Fitting a helical minibinder to the loops of a DUF4325 protein

A protein loop presents a mixed surface, with exposed backbone groups that need hydrogen-bond partners lying beside nonpolar side chains that favor burial. The site considered here, on a DUF4325 domain-containing protein from Bacteroides stercoris, is made largely of such loops, flanked by helices carrying both positive and negative charges. The binder, a helical protein of 69 residues, has to accommodate all three kinds of chemistry.

Target sequence: MNKINNIIDLEDYRSQIGSVKSKVFTGRDRGEDVRNKSQLNDLFEHFDKVKLIIPKDIYSITPSFLEELFRNVVQKYGRSIIEQKLELETNGYDLQGPLDEAVERILQNKTGLDK

Starting binder: NPENLSEFDLRQIAIDIAIKRMLEVKSILEKLGKKELAEKVIETGLQVFKKNVDDEDVVKSVRRVVLGR

This is the structural model for those sequences.
Amino acid sequence: MNKINNIIDLEDYRSQIGSVKSKVFTGRDRGEDVRNKSQLNDLFEHFDKVKLIIPKDIYSITPSFLEELFRNVVQKYGRSIIEQKLELETNGYDLQGPLDEAVERILQNKTGLDK
Amino acid sequence: NPENLSEFDLRQIAIDIAIKRMLEVKSILEKLGKKELAEKVIETGLQVFKKNVDDEDVVKSVRRVVLGR
């Protein structure tokens, strides 16, 4: 693991072309990309707390993005890992609704796979 | 290092641009006293957007950001 702190600042993971930085985080493929680049799974293994920072100017963070971002840790440890380890610095963005929906989607898939 | 853009990165930029343009059109038409026209233009744009984006979370999010519902 190359990352030495417990912070995932979404400012570092914006899609960008030239001087245009995207104000959205959408889609499961983008969620997977950010999960890998931030080393999220390893952070949750190595730190008691992991902080997610949302930049001030974000238009949208969708349930599909969050679903893939947190898929592995939620599948492995359940909802409690979010409640116990995730710290949010949202800068006024209402993340809780989309996050709750994402966690529910992950857990529904886990139940279906465990038949 | 040069910018390396994936298809999903380009999609994020396109969605961002679409939101910015819809907000600009809405703002201009509302300043002209044409709120109903602004909503019609935005809804038409969202219908085109929906036909070309296979992700209901994105469409719902864009509508919420631009129209507040």

All structures and binding outcomes described here are computer predictions, and none comes from an experiment. In the starting model, the binder's first helix runs along the target's S15, I17, the stretch from S22 to T26, and R30, then reaches the target's Y59. Its third helix meets the target's T26, Y59, S60, T62 to S64, and R105. Substitutions always refer to the binder, and each variant is made from, and compared with, the best design so far, called the incumbent.

For Q12R+I13L+D57N, the computed result is much weaker binding. The model cannot place this variant reliably, so only the original contacts can be interpreted. The binder's Q12 hydrogen-bonds to the target's T26 and lies against its R30, where an arginine could be repelled. The binder's I13 rests on the target's S15 to I17, and its D57 forms a salt bridge with the target's R105 that neutral asparagine cannot keep. Any of these changes could be responsible.

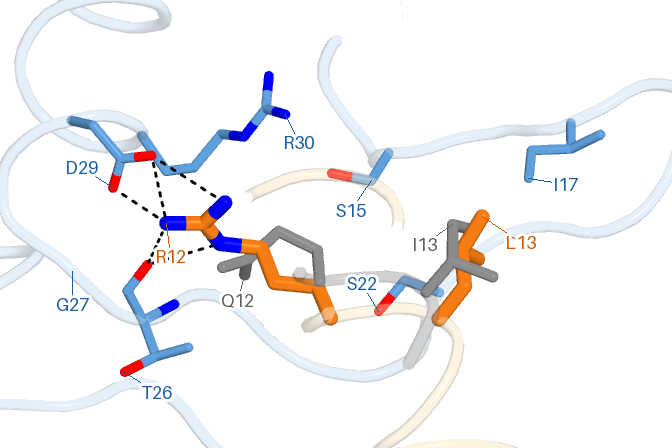
Q12R and I13L near the target's S15, I17, T26 and R30, with old side chains in gray, new ones in orange and target residues in blue. Each close-up shows one of several predicted models, with close polar atoms joined by dashes; only those that persist from model to model count as bonds in the text.

The S61T variant is predicted to be a far worse binder than the incumbent. The binder's S61, in the third helix, hydrogen-bonds to the target's S60, and after this single substitution no dependable complex emerges. Threonine keeps the hydroxyl but adds a methyl branch, which suggests that the position has little spare room or needs the hydroxyl at a particular angle.

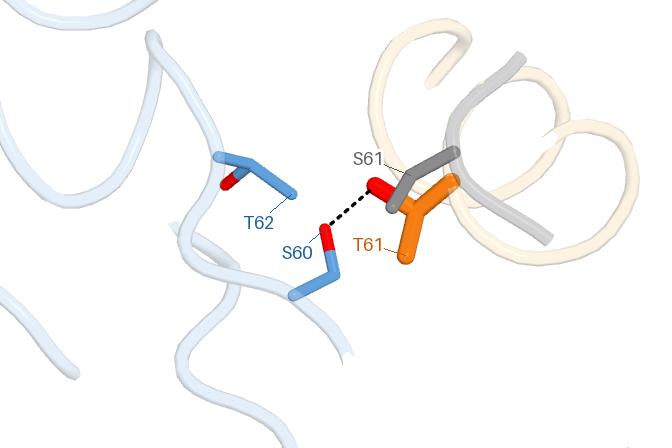
S61T beside the target's S60 and T62.

E3R+I19V+D57E is expected to bind much worse. The binder's E3 has no lasting contact, but I19V shortens a side chain resting on the target's Y59. D57E keeps its charge while extending a side chain that hydrogen-bonds to the target's S64 backbone and pairs with its R105. Both look conservative, yet either could spoil a close fit, and the variant's placement is too uncertain to tell.

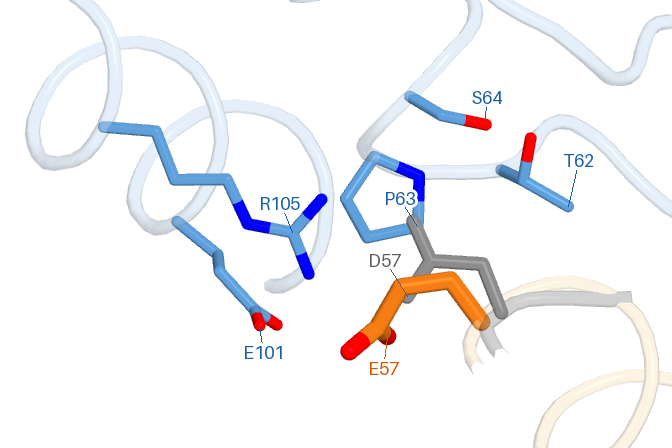
D57E near the target's T62, P63, S64 and R105, with the variant laid onto the earlier design's pose.

Computed binding for E3I is essentially unaltered. Neither glutamate nor isoleucine at this position in the binder's opening loop engages the target consistently, which probably explains why so large a chemical change matters so little. The starting design remains the incumbent.

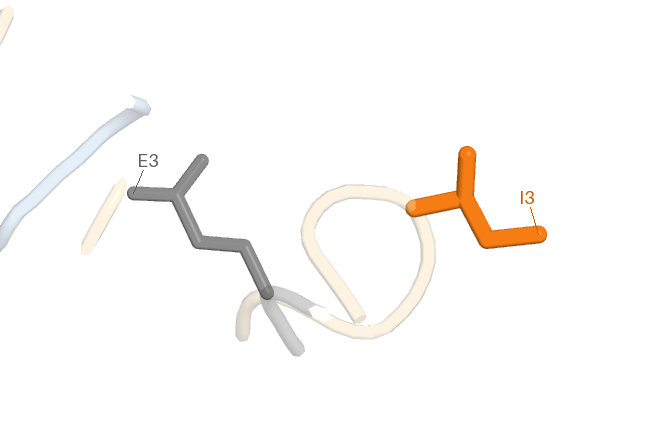
E3I, with the old binder laid onto the new pose and no target residue close enough to be drawn.

The F8S+Q12E+I19A variant is modelled as a far poorer binder than the incumbent. In the first helix, the binder's F8 covers the target's D29, R30 and D33, and its I19 meets the target's Y59. Shrinking both removes nonpolar surface while Q12E introduces a charge between them. With no trustworthy complex to inspect, their effects cannot be separated.

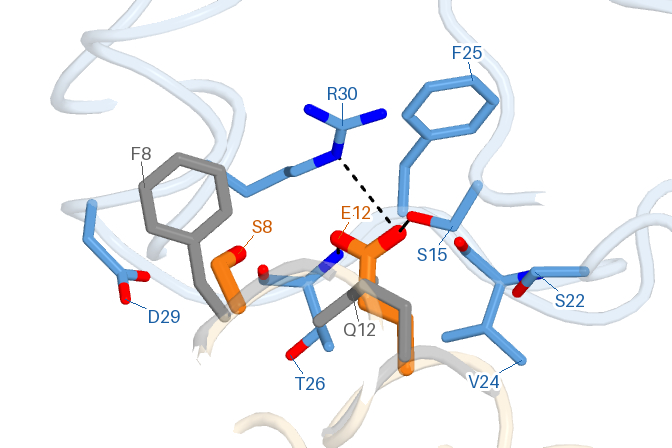
Q12E and F8S near the target's S15, V24, T26, D29 and R30.

For I19V+K20G+E24T, much worse binding is predicted, and the docking is again uncertain. The binder's I19 and K20 both lean on the target's Y59, whereas its E24 has no regular partner. Trimming the first two may leave the aromatic ring poorly covered, and glycine may also loosen the helix.

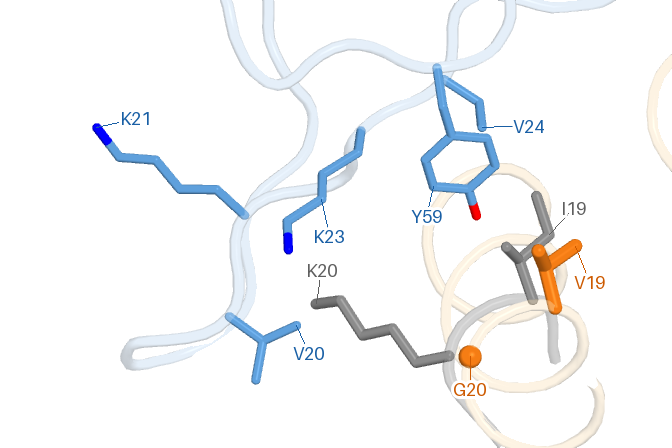
I19V and K20G near the target's K23, V24 and Y59.

The calculation for E3N+D9Y+D55H predicts much weaker binding, with no settled position on the target. Tyrosine cannot reproduce the salt bridge from the binder's D9 to the target's R30, and its bulk may disrupt the hydrogen bond to the target's S15. The binder's D55, in the loop before the third helix, only grazes the target's G27 and S64, but a histidine ring might crowd them.

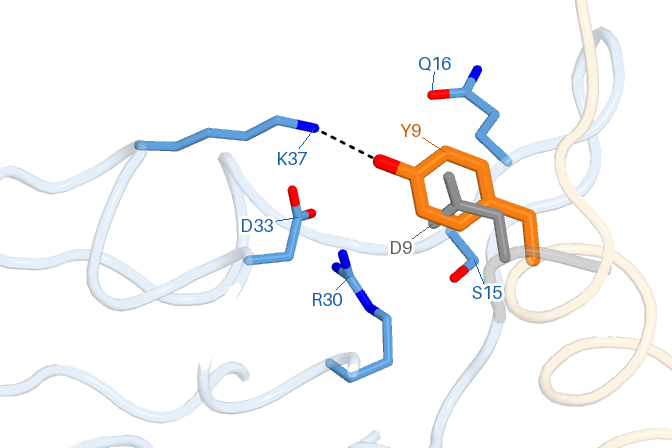
D9Y among the target's S15, R30, D33 and K37.

The D9E+Q12E+V58A variant is predicted to be a better binder and becomes the incumbent. The salt bridge to the target's R30 and the hydrogen bond to its S15 pass from binder position 9 to E12, which still bonds to the target's T26 backbone. The binder's E9 stays against the target's S15, although near the like charge of its D33. The smaller A58 still touches the target's T26, and the binder's D55 now hydrogen-bonds to that residue and to the target's G27 backbone, perhaps because the loop can approach more closely. Q12E also appeared in a much poorer variant, so its accompanying substitutions evidently matter.

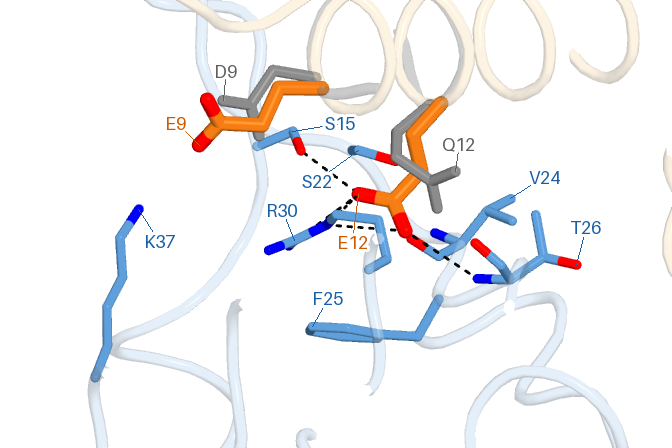
Q12E and D9E near the target's S15, T26, R30 and K37.

R11A+E12A+D57E is expected to bind much worse, and the model finds no convincing arrangement for it. The alanines remove the salt bridges from the binder's R11 to the target's D29 and from its E12 to the target's R30. D57E again lengthens the side chain fitted against the target's T62 to S64, so polar contacts are put at risk on both helices.

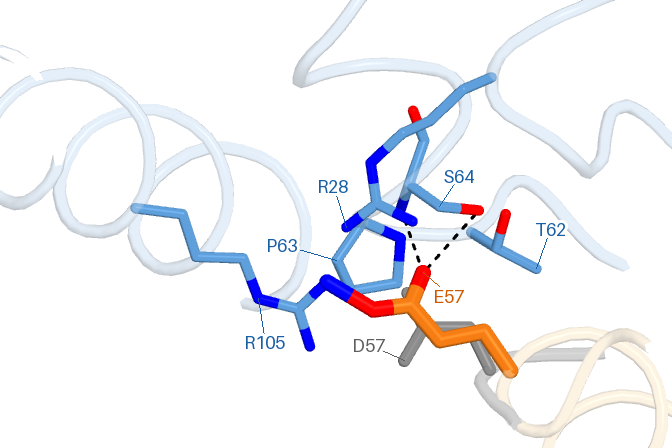
D57E near the target's T62, P63, S64 and R105.

Computed binding for L10F+I13R+A58K is far weaker. The binder's L10 brushes the target's I17, its I13 lies along the target's S15 to I17, and its A58 meets the target's T26. All the replacements are larger, and two bring positive charge. Crowding is a plausible cause, although the modelled complex is too doubtful to confirm it.

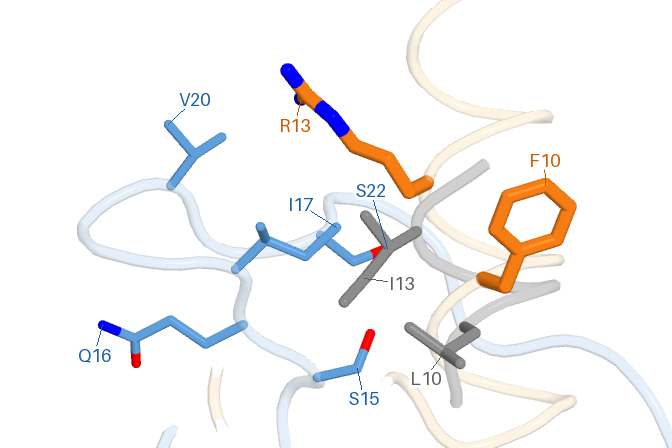
I13R and L10F near the target's S15, Q16 and I17.

The I19Y+D55H+V65P variant is expected to be a far worse binder than the incumbent, and it has no well-defined binding mode. The binder's I19 and V65 both contact the target's Y59. Tyrosine may be too large there, and proline tends to break a helix. Histidine, meanwhile, is unlikely to preserve the hydrogen bonds from the binder's D55 to the target's T26, G27 and S64.

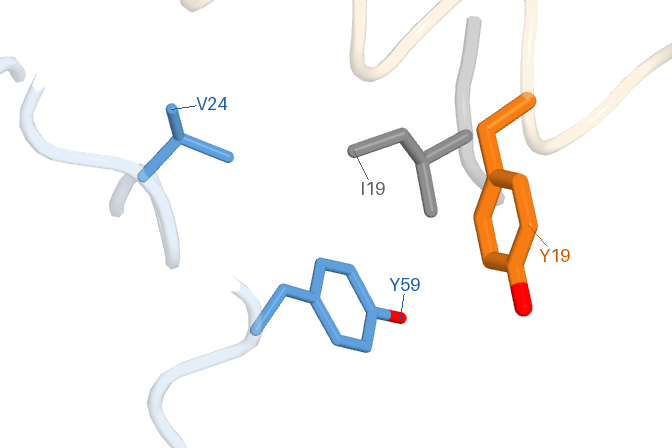
I19Y beside the target's V24 and Y59, with the variant laid onto the earlier design's pose.

For D16S, better binding is predicted, and the substitution is carried forward. Serine keeps the aspartate's contact with the target's S22 and its hydrogen bond to the target's K23 backbone, and it also touches the target's V24. The binder's E12 gains a backbone hydrogen bond to the target's S22, while its K20 eases away from the target's Y59 and its D55 loses the bond to the target's S64. A small neutral hydroxyl probably meets the loop's needs without the cost of partly burying a charge.

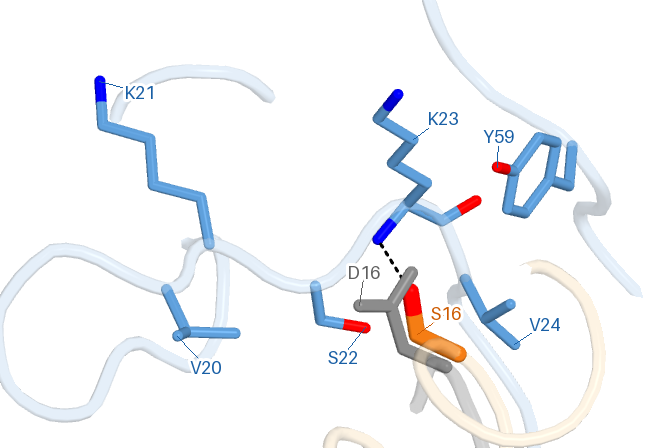
D16S beside the target's S22, K23 and V24.

The computed result for F8A+N52K+K60R is tighter binding, making this the incumbent. The binder's A8 still meets the target's D29 and R30, though no longer its D33, so the aromatic ring appears dispensable. The binder's R60 forms a salt bridge with the target's E101 but also approaches the like-charged R105, and the binder's K52, in the second helix, stays clear of the interface. New contacts join the binder's P2 to the target's I17 and its E9 to the target's R30. No one substitution can be given the credit.

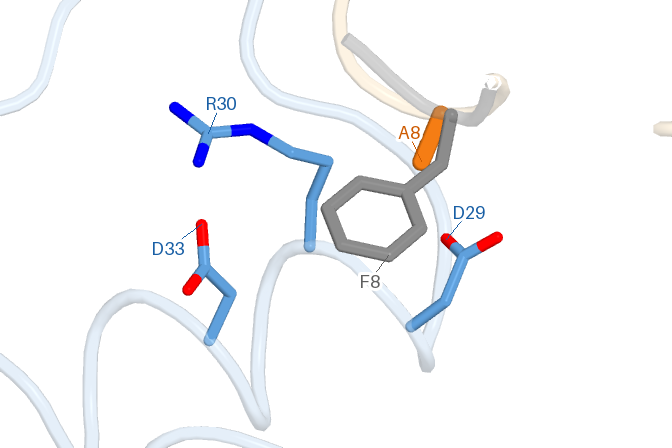
F8A beside the target's D29, R30 and D33.

The E12N+A58G+R60A variant is predicted to bind better than the incumbent and replaces it. The binder's N12 gives up the salt bridge to the target's R30 and the bond to its S15, but keeps hydrogen bonds to its S22 and the T26 backbone. The binder's G58 makes a backbone hydrogen bond to the target's T26, against which the binder's D55 now also rests. A60 loses both the attraction to the target's E101 and the repulsion from its R105. Taken together, these changes suggest that a close fit around the target's T26 can outweigh salt bridges.

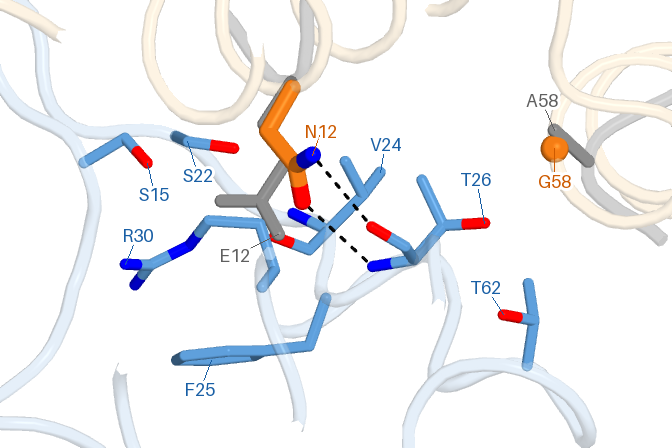
E12N and A58G near the target's S22, V24, T26 and R30.

E3W+S16Q+K20M is predicted to bind worse. The binder's W3 reaches the target's I17, while its M20 has no persistent partner. Glutamine at binder position 16 keeps the bond to the target's K23 backbone and extends to its Y59, but leaves its V24. The binder's N12 also loses the target's V24, and its L23 loses the target's Y59, as though the longer side chain were pushing the helix out of place.

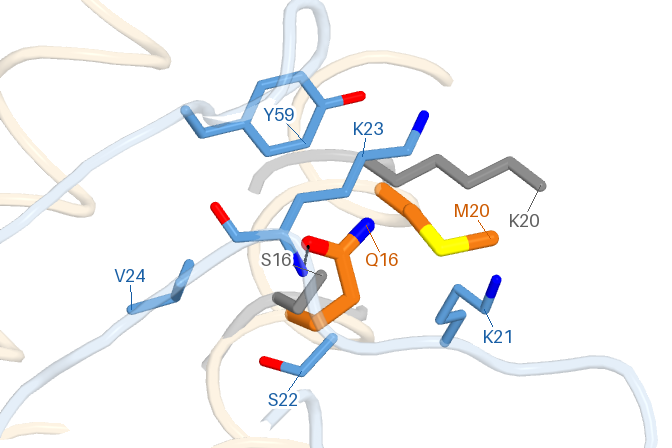
S16Q and K20M near the target's S22, K23, V24 and Y59.

For E3D+R11W+I13T, computed binding is much weaker. The binder's R11 pairs with the target's D29 and hydrogen-bonds to its T26 backbone, whereas tryptophan only skims T26. The binder's T13 gains a hydrogen bond to the target's S15 but loses contact with its Q16, and the binder's D3 remains unengaged. A new salt bridge from the binder's E9 to the target's K37 apparently cannot offset the losses.

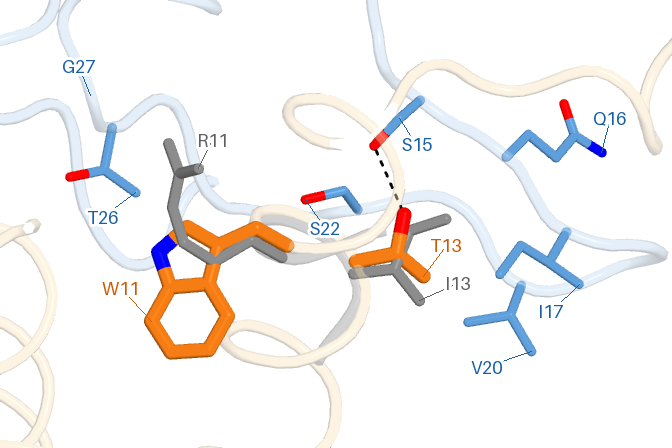
I13T and R11W near the target's S15, I17, T26 and G27.

The E3L+K20G+G58T variant is modelled as a worse binder than the incumbent. The binder's positions 3 and 20 have little contact before or after. Its T58 presses on the target's T26 but lacks glycine's backbone hydrogen bond, and the binder's R11 and D55 also lose their bonds to that residue, although N12 gains one. The branched side chain may hold the partners apart, and glycine at position 20 may also weaken the helix.

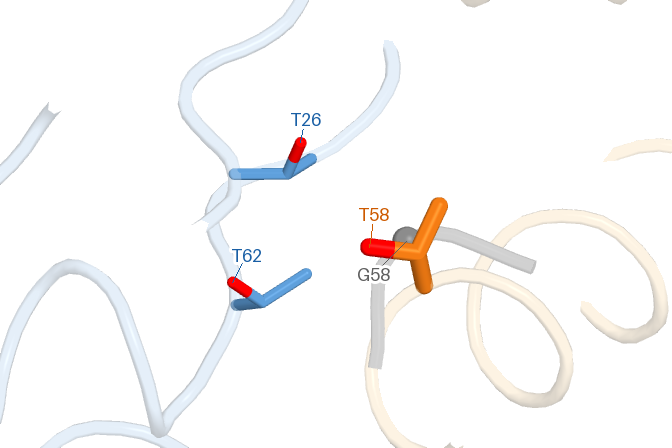
G58T beside the target's T26 and T62.

The best design is therefore the one reached with E12N+A58G+R60A. Relative to the start it carries F8A+D9E+Q12N+D16S+N52K+V58G+K60A, and it is predicted to bind far better, through a confidently modelled interface.

Final binder: NPENLSEAELRNIAISIAIKRMLEVKSILEKLGKKELAEKVIETGLQVFKKKVDDEDGVASVRRVVLGR

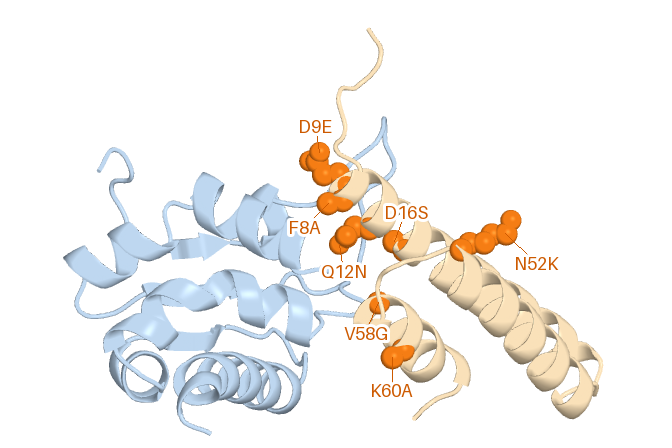
The final complex, with the target in pale blue, the binder in pale orange and side chains that differ from the start as orange spheres.

For this target, the predictions favor compact residues that bring the binder close to the loop from S22 to T26. On the binder, that means asparagine at position 12, serine at 16 and glycine or alanine at 58, with D55 and R11 supplying further hydrogen bonds to the target's T26. Alanine suffices at position 8, and glutamate is accepted at 9. The predictions also favor keeping the binder's R11 paired with the target's D29, its D57 with the target's S64 and R105, and its S61 with the target's S60. Aliphatic side chains provide the remaining cover: the binder's L5 and I13 on the target's I17, I15 on the target's V24, and I19, L23 and V65 on the target's Y59.

The predictions disfavor threonine at binder position 61, the clearest warning because it is tested alone. Bulk at 16 or 58 and replacement of R11, I13, I19, D55 or D57 also accompany weaker computed binding, though only in combination with other substitutions. Position 3 appears to offer little to gain.